# Reading a nanobody interface with acyl carrier protein

The starting design is a 122-residue nanobody that sits against helices and loops of its target, an acyl carrier protein from the Terrabacteria group.

Target sequence: MDYALAIKSFLEDRFLVTFDEYITEDTDLFKAGVIESKGYLNILKFLQEDLDIEMTDEDLFLNVFVSLSSIIDFIEAKKVNS

Starting nanobody: EVQLVESGGGLVQPGGSLTLSCAASGFTFSSYGLAWYRQAPGKKRELVAGIALIGFTGYMDSVKGRFTISRDNAKNSVYLQMNSLRAEDTAVYYCARKQSWEGSPSEDNVSWGQGTLVTVSS

A model of the two together, with the target as the first chain:
Amino acid sequence: MDYALAIKSFLEDRFLVTFDEYITEDTDLFKAGVIESKGYLNILKFLQEDLDIEMTDEDLFLNVFVSLSSIIDFIEAKKVNS
Amino acid sequence: EVQLVESGGGLVQPGGSLTLSCAASGFTFSSYGLAWYRQAPGKKRELVAGIALIGFTGYMDSVKGRFTISRDNAKNSVYLQMNSLRAEDTAVYYCARKQSWEGSPSEDNVSWGQGTLVTVSS
């Protein structure tokens, strides 16, 4: 599975955004107002349930999944280590 | 440039209370989740409590109901209220933030303060 495409598509569909020169892979979607608390929880649920990514308490509290690139980097680190 | 400075540790009797504080600087405090860790002599550092960016909190089982984590974004501070302290709570307590958005937290990518010692002894 192409996790990068899967998470990009999820974000674009769920939050009605298109990644471009204005909202980039590195854009903090929370500060940009694209996502909020419910949206953040939906992202966590997608990672755990749809992508089957193992998440520890440290992942939940210390990681901040607010940009496409940060989420992709997290997924890739998990797949390399698991 | 990222600095986390813990304070509030000390000697306390079992059943006592302490409030730990962590003053943060060098980053946009409101954009990060924060956590408290502790390390007892001869043991590995362990997660005690966390507060996510969006405000949900969590605790290790042994401190649930006794410890409360909170944050004040206006003061760039995170707190750990510790009640009903026990001898096994004796440790150096560290405030932590992830250094980067990449990967799972580890000693290589988590910023730590210098720690504050909590000693629970009669």

Numbering is sequential along each chain, with no antibody scheme applied. In the binder's CDR2 loop, Ile54 and Phe56 cover a largely hydrophobic target patch that includes Phe30, Tyr40, Leu41 and Phe61. Framework residues Tyr37 and Leu47 meet target Glu58, while CDR3 spreads over target Leu62, Asn63, Val64 and their polar surroundings.

All structures and binding effects here are computed estimates that would need confirming by experiment. Each variant is built on, and compared with, the best design so far, called the incumbent.

## Phenylalanine in place of Leu53, tyrosine in place of Glu102

Q: Binder Leu53 touches target Val64, and binder Glu102 lies against the similarly charged target Asp73. With phenylalanine and tyrosine there, is the variant a stronger or weaker binder?

A: Stronger, by prediction, so both replacements carry forward. Phe53 reaches target Phe30, Tyr40, Val64 and Val66. Tyr102 hydrogen-bonds to target Ser69 and rests on Ser70 and Asp73. Fuller hydrophobic packing and relief of charge repulsion may both help, but their shares cannot be separated.

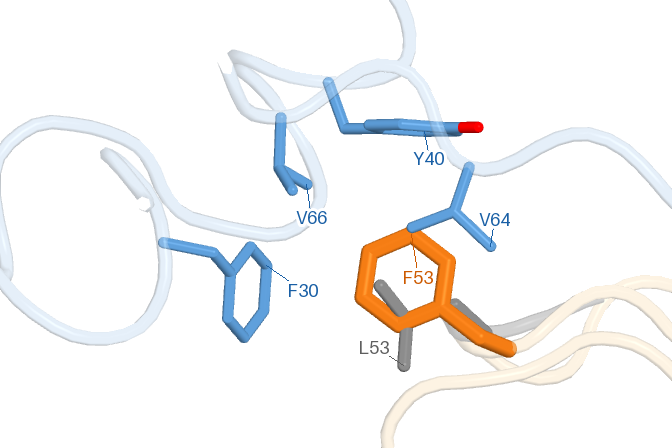
Phenylalanine in place of Leu53, with the old side chain gray, the new one orange, and target Phe30, Tyr40, Val64 and Val66 blue. The close-ups each come from a single predicted structure, whose polar contacts are dashed; only those that persist from model to model count as bonds in the text.

## Asparagine in place of Phe56

Q: Binder Phe56 nestles among target Leu41, Leu44, Leu60 and Phe61. Is asparagine there affinity-enhancing, affinity-reducing or neutral?

A: Strongly affinity-reducing in the prediction, with no reliable placement on the target. A small polar amide is probably a poor match for this oily pocket.

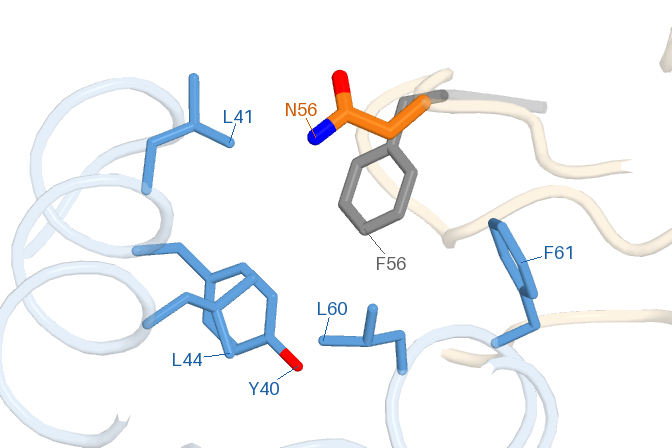
Asparagine in place of Phe56, beside target Leu41, Leu44, Leu60 and Phe61.

## Isoleucine in place of Phe53

Q: Binder Phe53 spans target Phe30, Tyr40, Val64 and Val66. True or false: isoleucine there would impair recognition?

A: True, predicted recognition is impaired. Ile53 retains only target Tyr40, although binder Tyr102 gains a hydrogen bond to target Asp26. The shorter, branched side chain seems to lack the ring's reach.

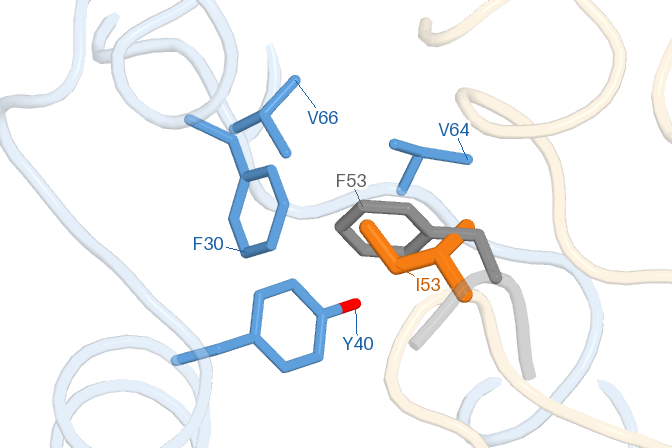
Isoleucine in place of Phe53, beside target Phe30, Tyr40, Val64 and Val66.

## Threonine in place of Ser104

Q: In the incumbent, Ser104 rests on target Phe74. How should the threonine variant rank against it?

A: Above it in predicted binding, making this the new incumbent. Thr104 touches target Lys78 as well as Phe74, though binder Lys98 loses its hydrogen bond to target Asn63. The added methyl group plausibly tightens the packing.

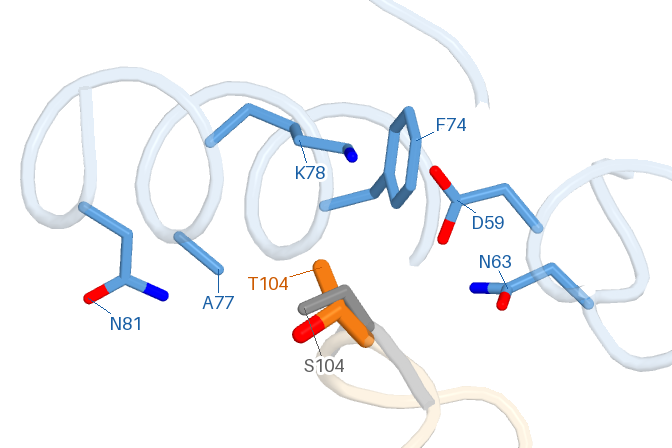
Threonine in place of Ser104, near target Phe74, Ala77 and Lys78.

## Histidine in place of Pro105

Q: Binder Pro105 sits against target Glu58, Asp59 and Leu62. Histidine there: keep or toss?

A: Toss; computed binding worsens sharply. No dependable bound arrangement emerges, perhaps because the imidazole ring needs more room than the site offers.

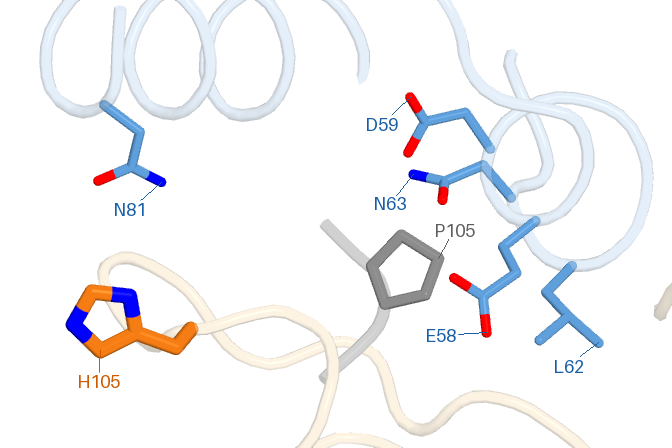
Histidine in place of Pro105, overlaid on the earlier design's pose near target Glu58, Asp59 and Leu62.

## Alanine in place of Pro105

Q: The binder's proline still meets target Glu58, Asp59 and Leu62. What effect does alanine there have on binding?

A: Favourable: predicted binding improves, and alanine stays. It preserves those contacts and adds a backbone hydrogen bond to target Asp59, possibly helped by the backbone NH that proline lacks. Binder Leu47 and Val110 gain contact with target Glu58 and Leu62 respectively, while binder Tyr37 loses its hydrogen bond to that glutamate.

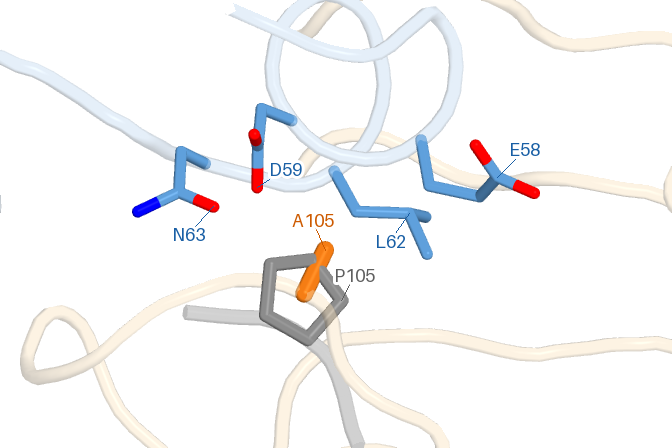
Alanine in place of Pro105, beside target Glu58, Asp59 and Leu62.

## Proline in place of Tyr32, histidine in place of Tyr102

Q: Binder Tyr32, in CDR1, grazes target Val64; binder Tyr102 contacts target Ser69, Ser70 and Asp73. Do proline and histidine make a stronger or weaker binder?

A: Much weaker, as modelled. Pro32 makes no lasting contact, and His102 hydrogen-bonds to target Asp73 instead of Ser69. Among other shifts, binder Gly103 loses its backbone hydrogen bond to target Asn63. Either replacement could be responsible.

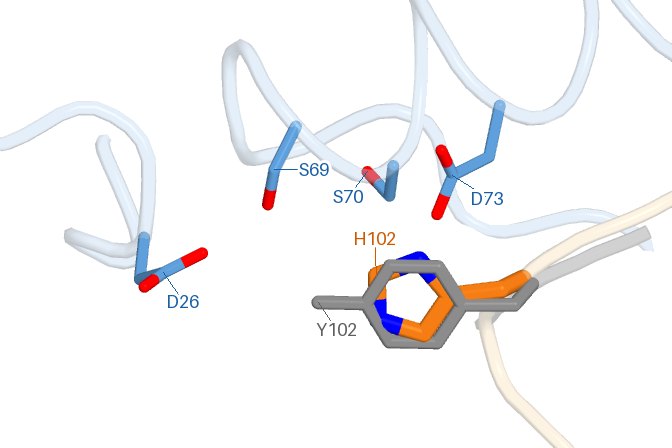
Histidine in place of Tyr102, near target Ser69, Ser70 and Asp73.

## Asparagine in place of Thr104

Q: Binder Thr104 leans on target Phe74 and Lys78. Does asparagine there enhance affinity, reduce it or leave it alone?

A: It reduces predicted affinity. Asn104 keeps target Phe74 but loses Lys78, suggesting that threonine's compact branch fits better than an amide.

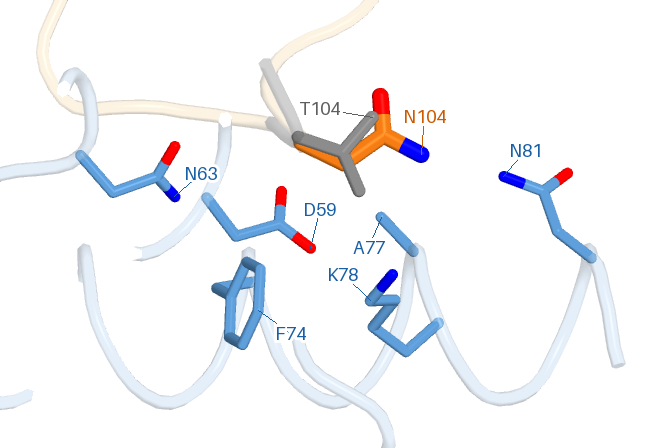
Asparagine in place of Thr104, near target Phe74, Ala77 and Lys78.

## Tyrosine in place of Phe56

Q: Binder Phe56 contacts target Leu41, Leu44, Leu60 and Phe61. True or false: tyrosine there would impair recognition?

A: True, and the computed loss is large. Tyr56 holds only target Leu41, and target Asn63 hydrogen-bonds to binder Lys98 instead of Gly103. The nonpolar pocket probably cannot accommodate the added hydroxyl.

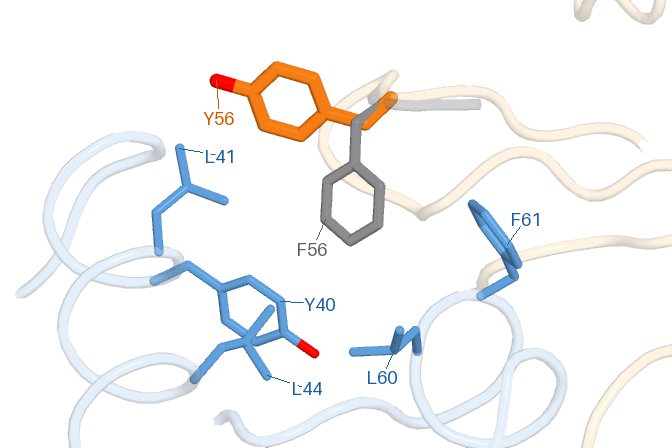
Tyrosine in place of Phe56, beside target Leu41, Leu44, Leu60 and Phe61.

## Asparagine in place of Ser31

Q: Binder Ser31, in CDR1, only brushes target Val64. Where does the asparagine variant rank against the incumbent?

A: Below it in predicted binding. Asn31 makes the same glancing contact, so the contacts do not explain the decline.

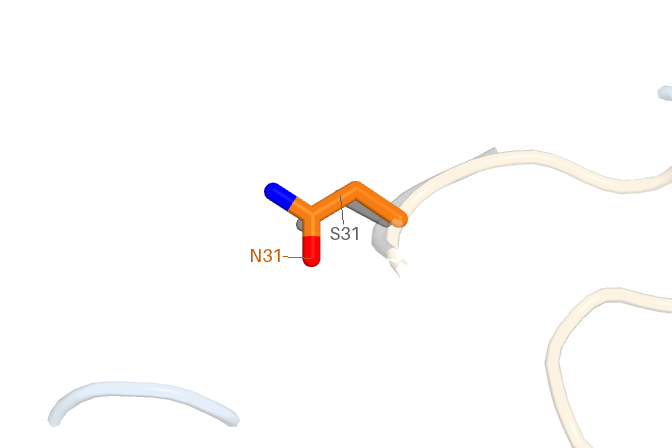
Asparagine in place of Ser31, with no target residue close enough to draw.

## Isoleucine in place of Phe56, tyrosine in place of Trp101

Q: Binder Phe56 occupies the target's leucine-rich pocket, and binder Trp101 covers target Asp28, Val64 and Val66. Isoleucine and tyrosine there: keep or toss?

A: Toss; expected binding falls steeply, and the variant cannot be positioned with confidence. Both replacements shrink a packing side chain, so either or both may be at fault.

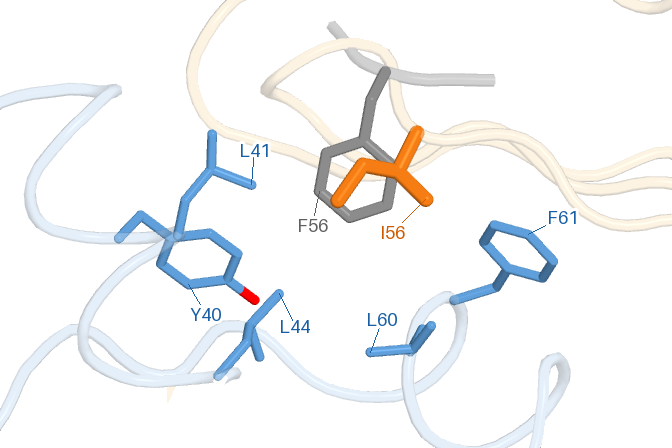
Isoleucine in place of Phe56, beside target Leu41, Leu44, Leu60 and Phe61.

## Tryptophan in place of Tyr32

Q: Binder Tyr32 just reaches target Val64. How does tryptophan there affect binding?

A: Favourably: modelled binding improves, and this variant becomes the incumbent. Trp32 settles against target Val64, and binder Trp101 gains contact with target Ser67 and Ser70. The larger ring may close a gap at the interface's edge.

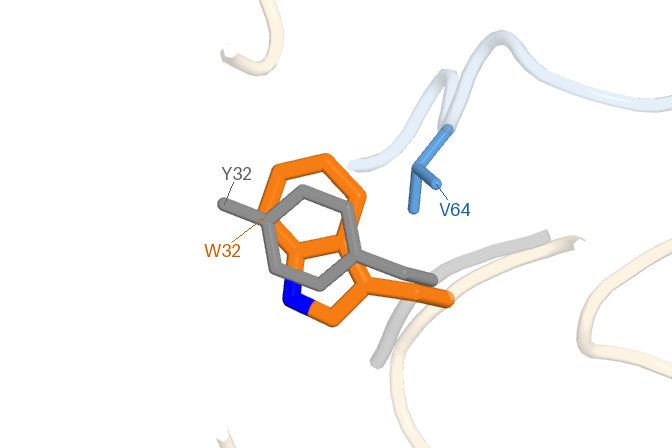
Tryptophan in place of Tyr32, beside target Val64.

## Threonine in place of Phe56

Q: Binder Phe56 lies among target Leu41, Leu44, Leu60 and Phe61. Is the threonine variant a stronger or weaker binder?

A: Far weaker, by prediction. Thr56 merely skims target Phe61, while binder Leu47 and Ala105 lose their packing against target Phe61 and Asp59 respectively. Threonine is probably too short and polar to fill the pocket.

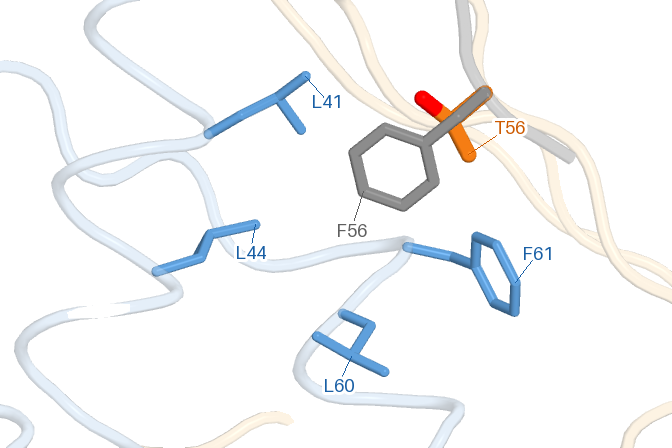
Threonine in place of Phe56, beside target Leu41, Leu44, Leu60 and Phe61.

## Tryptophan in place of Gly33, leucine in place of Ala52

Q: Binder Gly33 lightly touches target Phe61, Leu62 and Val64, and binder Ala52 grazes target Leu60 and Phe61. Are tryptophan and leucine together affinity-enhancing, affinity-reducing or neutral?

A: Severely affinity-reducing, as computed, with no trustworthy complex. The added bulk may hold the surfaces apart, though neither replacement is tested alone.

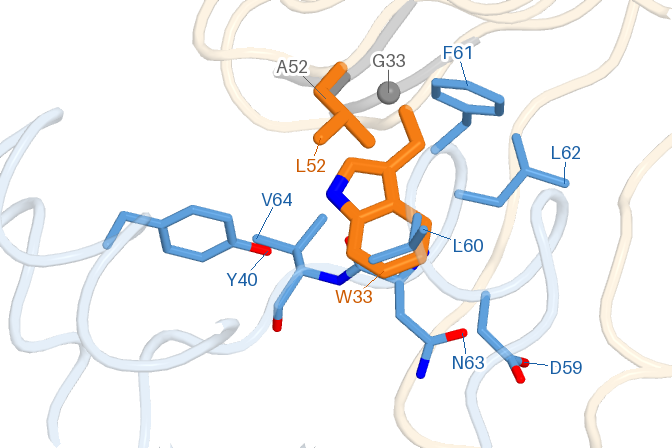
Tryptophan in place of Gly33 and leucine in place of Ala52, overlaid on the earlier design's pose near target Leu60, Phe61, Leu62 and Val64.

## Tyrosine in place of Phe56, serine in place of Ala105

Q: Binder Phe56 fills the leucine-rich pocket, and binder Ala105 meets target Glu58, Asp59 and Leu62. True or false: tyrosine and serine there would impair recognition?

A: True, predicted recognition suffers greatly, and the binding geometry is uncertain. Tyr56 alone is damaging in an earlier variant and could account for this, so serine's effect remains unknown.

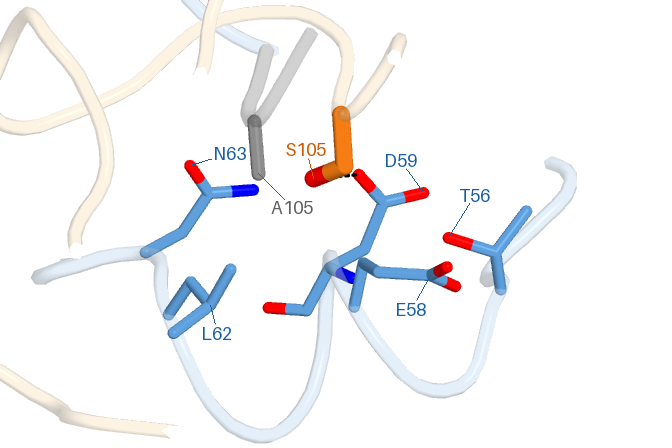
Serine in place of Ala105, near target Glu58, Asp59 and Leu62.

## Tryptophan in place of Ala52

Q: Binder Ala52 makes faint contact with target Leu60 and Phe61. How should the tryptophan variant rank against the incumbent?

A: Far below it in computed binding, with no convincing fit to the target. Faint contact need not mean spare room, and the indole probably crowds the interface.

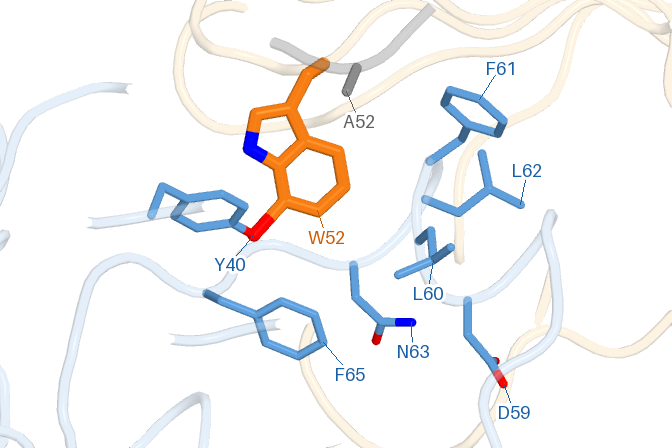
Tryptophan in place of Ala52, near target Tyr40, Leu60 and Phe61.

## Leucine in place of Gly50

Q: Binder Gly50, in CDR2, brushes target Phe61. Leucine there: keep or toss?

A: Toss; predicted binding is much worse, and the nanobody finds no well-defined seat. Having no side chain, glycine may leave space that the target's ring needs.

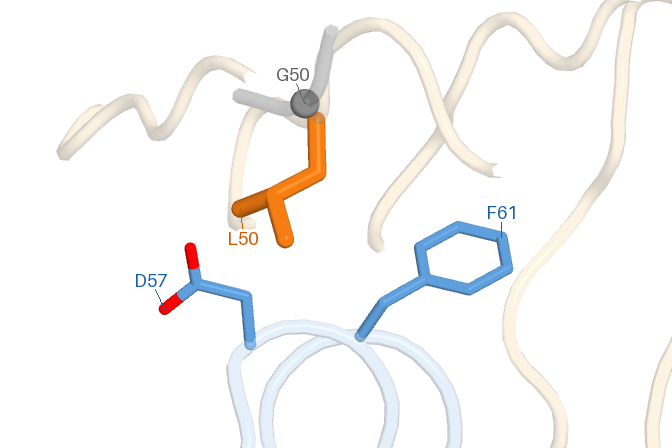
Leucine in place of Gly50, near target Asp57 and Phe61.

## Tyrosine in place of Phe53

Q: Binder Phe53 lies across target Phe30, Tyr40, Val64 and Val66. What is the effect of tyrosine there?

A: Very unfavourable for modelled binding. Tyr53 keeps the same partners, and binder Ala52 gains packing against target Phe61, so the contacts do not explain the loss. One possibility is the cost of burying a hydroxyl without a hydrogen-bond partner.

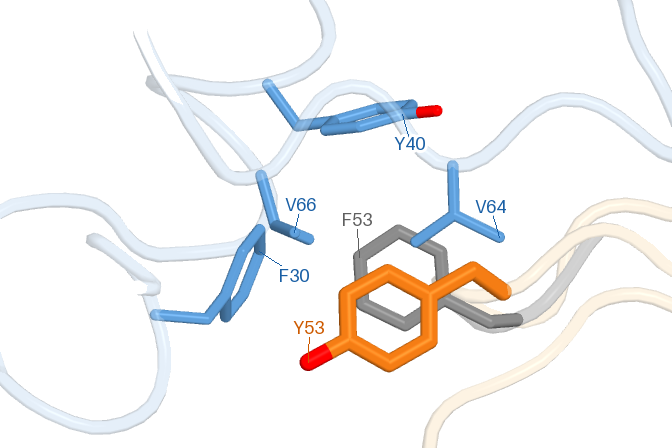
Tyrosine in place of Phe53, beside target Phe30, Tyr40, Val64 and Val66.

## What this target wants from a binder

The best design carries Trp32, Phe53, Tyr102, Thr104 and Ala105. Its interface is confidently modelled, and its predicted binding ranks far above the start.

Final nanobody: EVQLVESGGGLVQPGGSLTLSCAASGFTFSSWGLAWYRQAPGKKRELVAGIAFIGFTGYMDSVKGRFTISRDNAKNSVYLQMNSLRAEDTAVYYCARKQSWYGTASEDNVSWGQGTLVTVSS

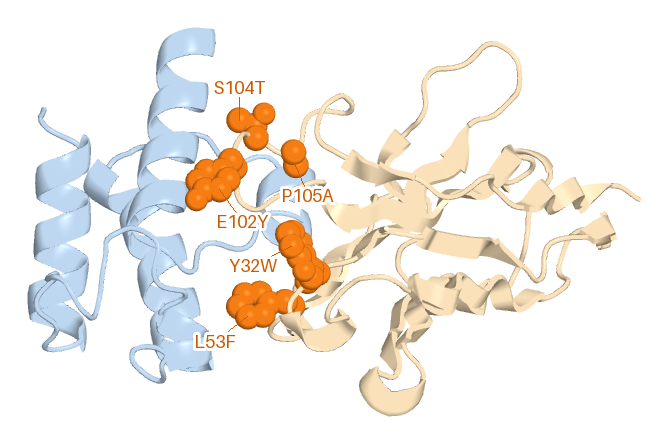
The whole final complex, with the target pale blue, the binder pale orange and side chains that differ from the start as orange spheres.

The predictions favour a hydrophobic core in CDR2: Phe56 among target Leu41, Leu44, Leu60 and Phe61, and Phe53 across target Phe30, Tyr40, Val64 and Val66. Binder Ile54, never varied, bridges these patches. Around target Val64, the best design presents the large rings of Trp32 and Trp101.

In CDR3, they favour compact threonine at 104, against target Phe74 and Lys78, and small alanine at 105, whose backbone hydrogen-bonds to target Asp59. Uncharged Tyr102 appears to suit target Ser69 and Asp73, although no variant isolates its contribution.

They argue against smaller side chains or added hydroxyls at binder positions 53 and 56, asparagine at 31 or 104, and bulk at 50, 52, 105 and possibly 33, where small residues seem to let the surfaces meet.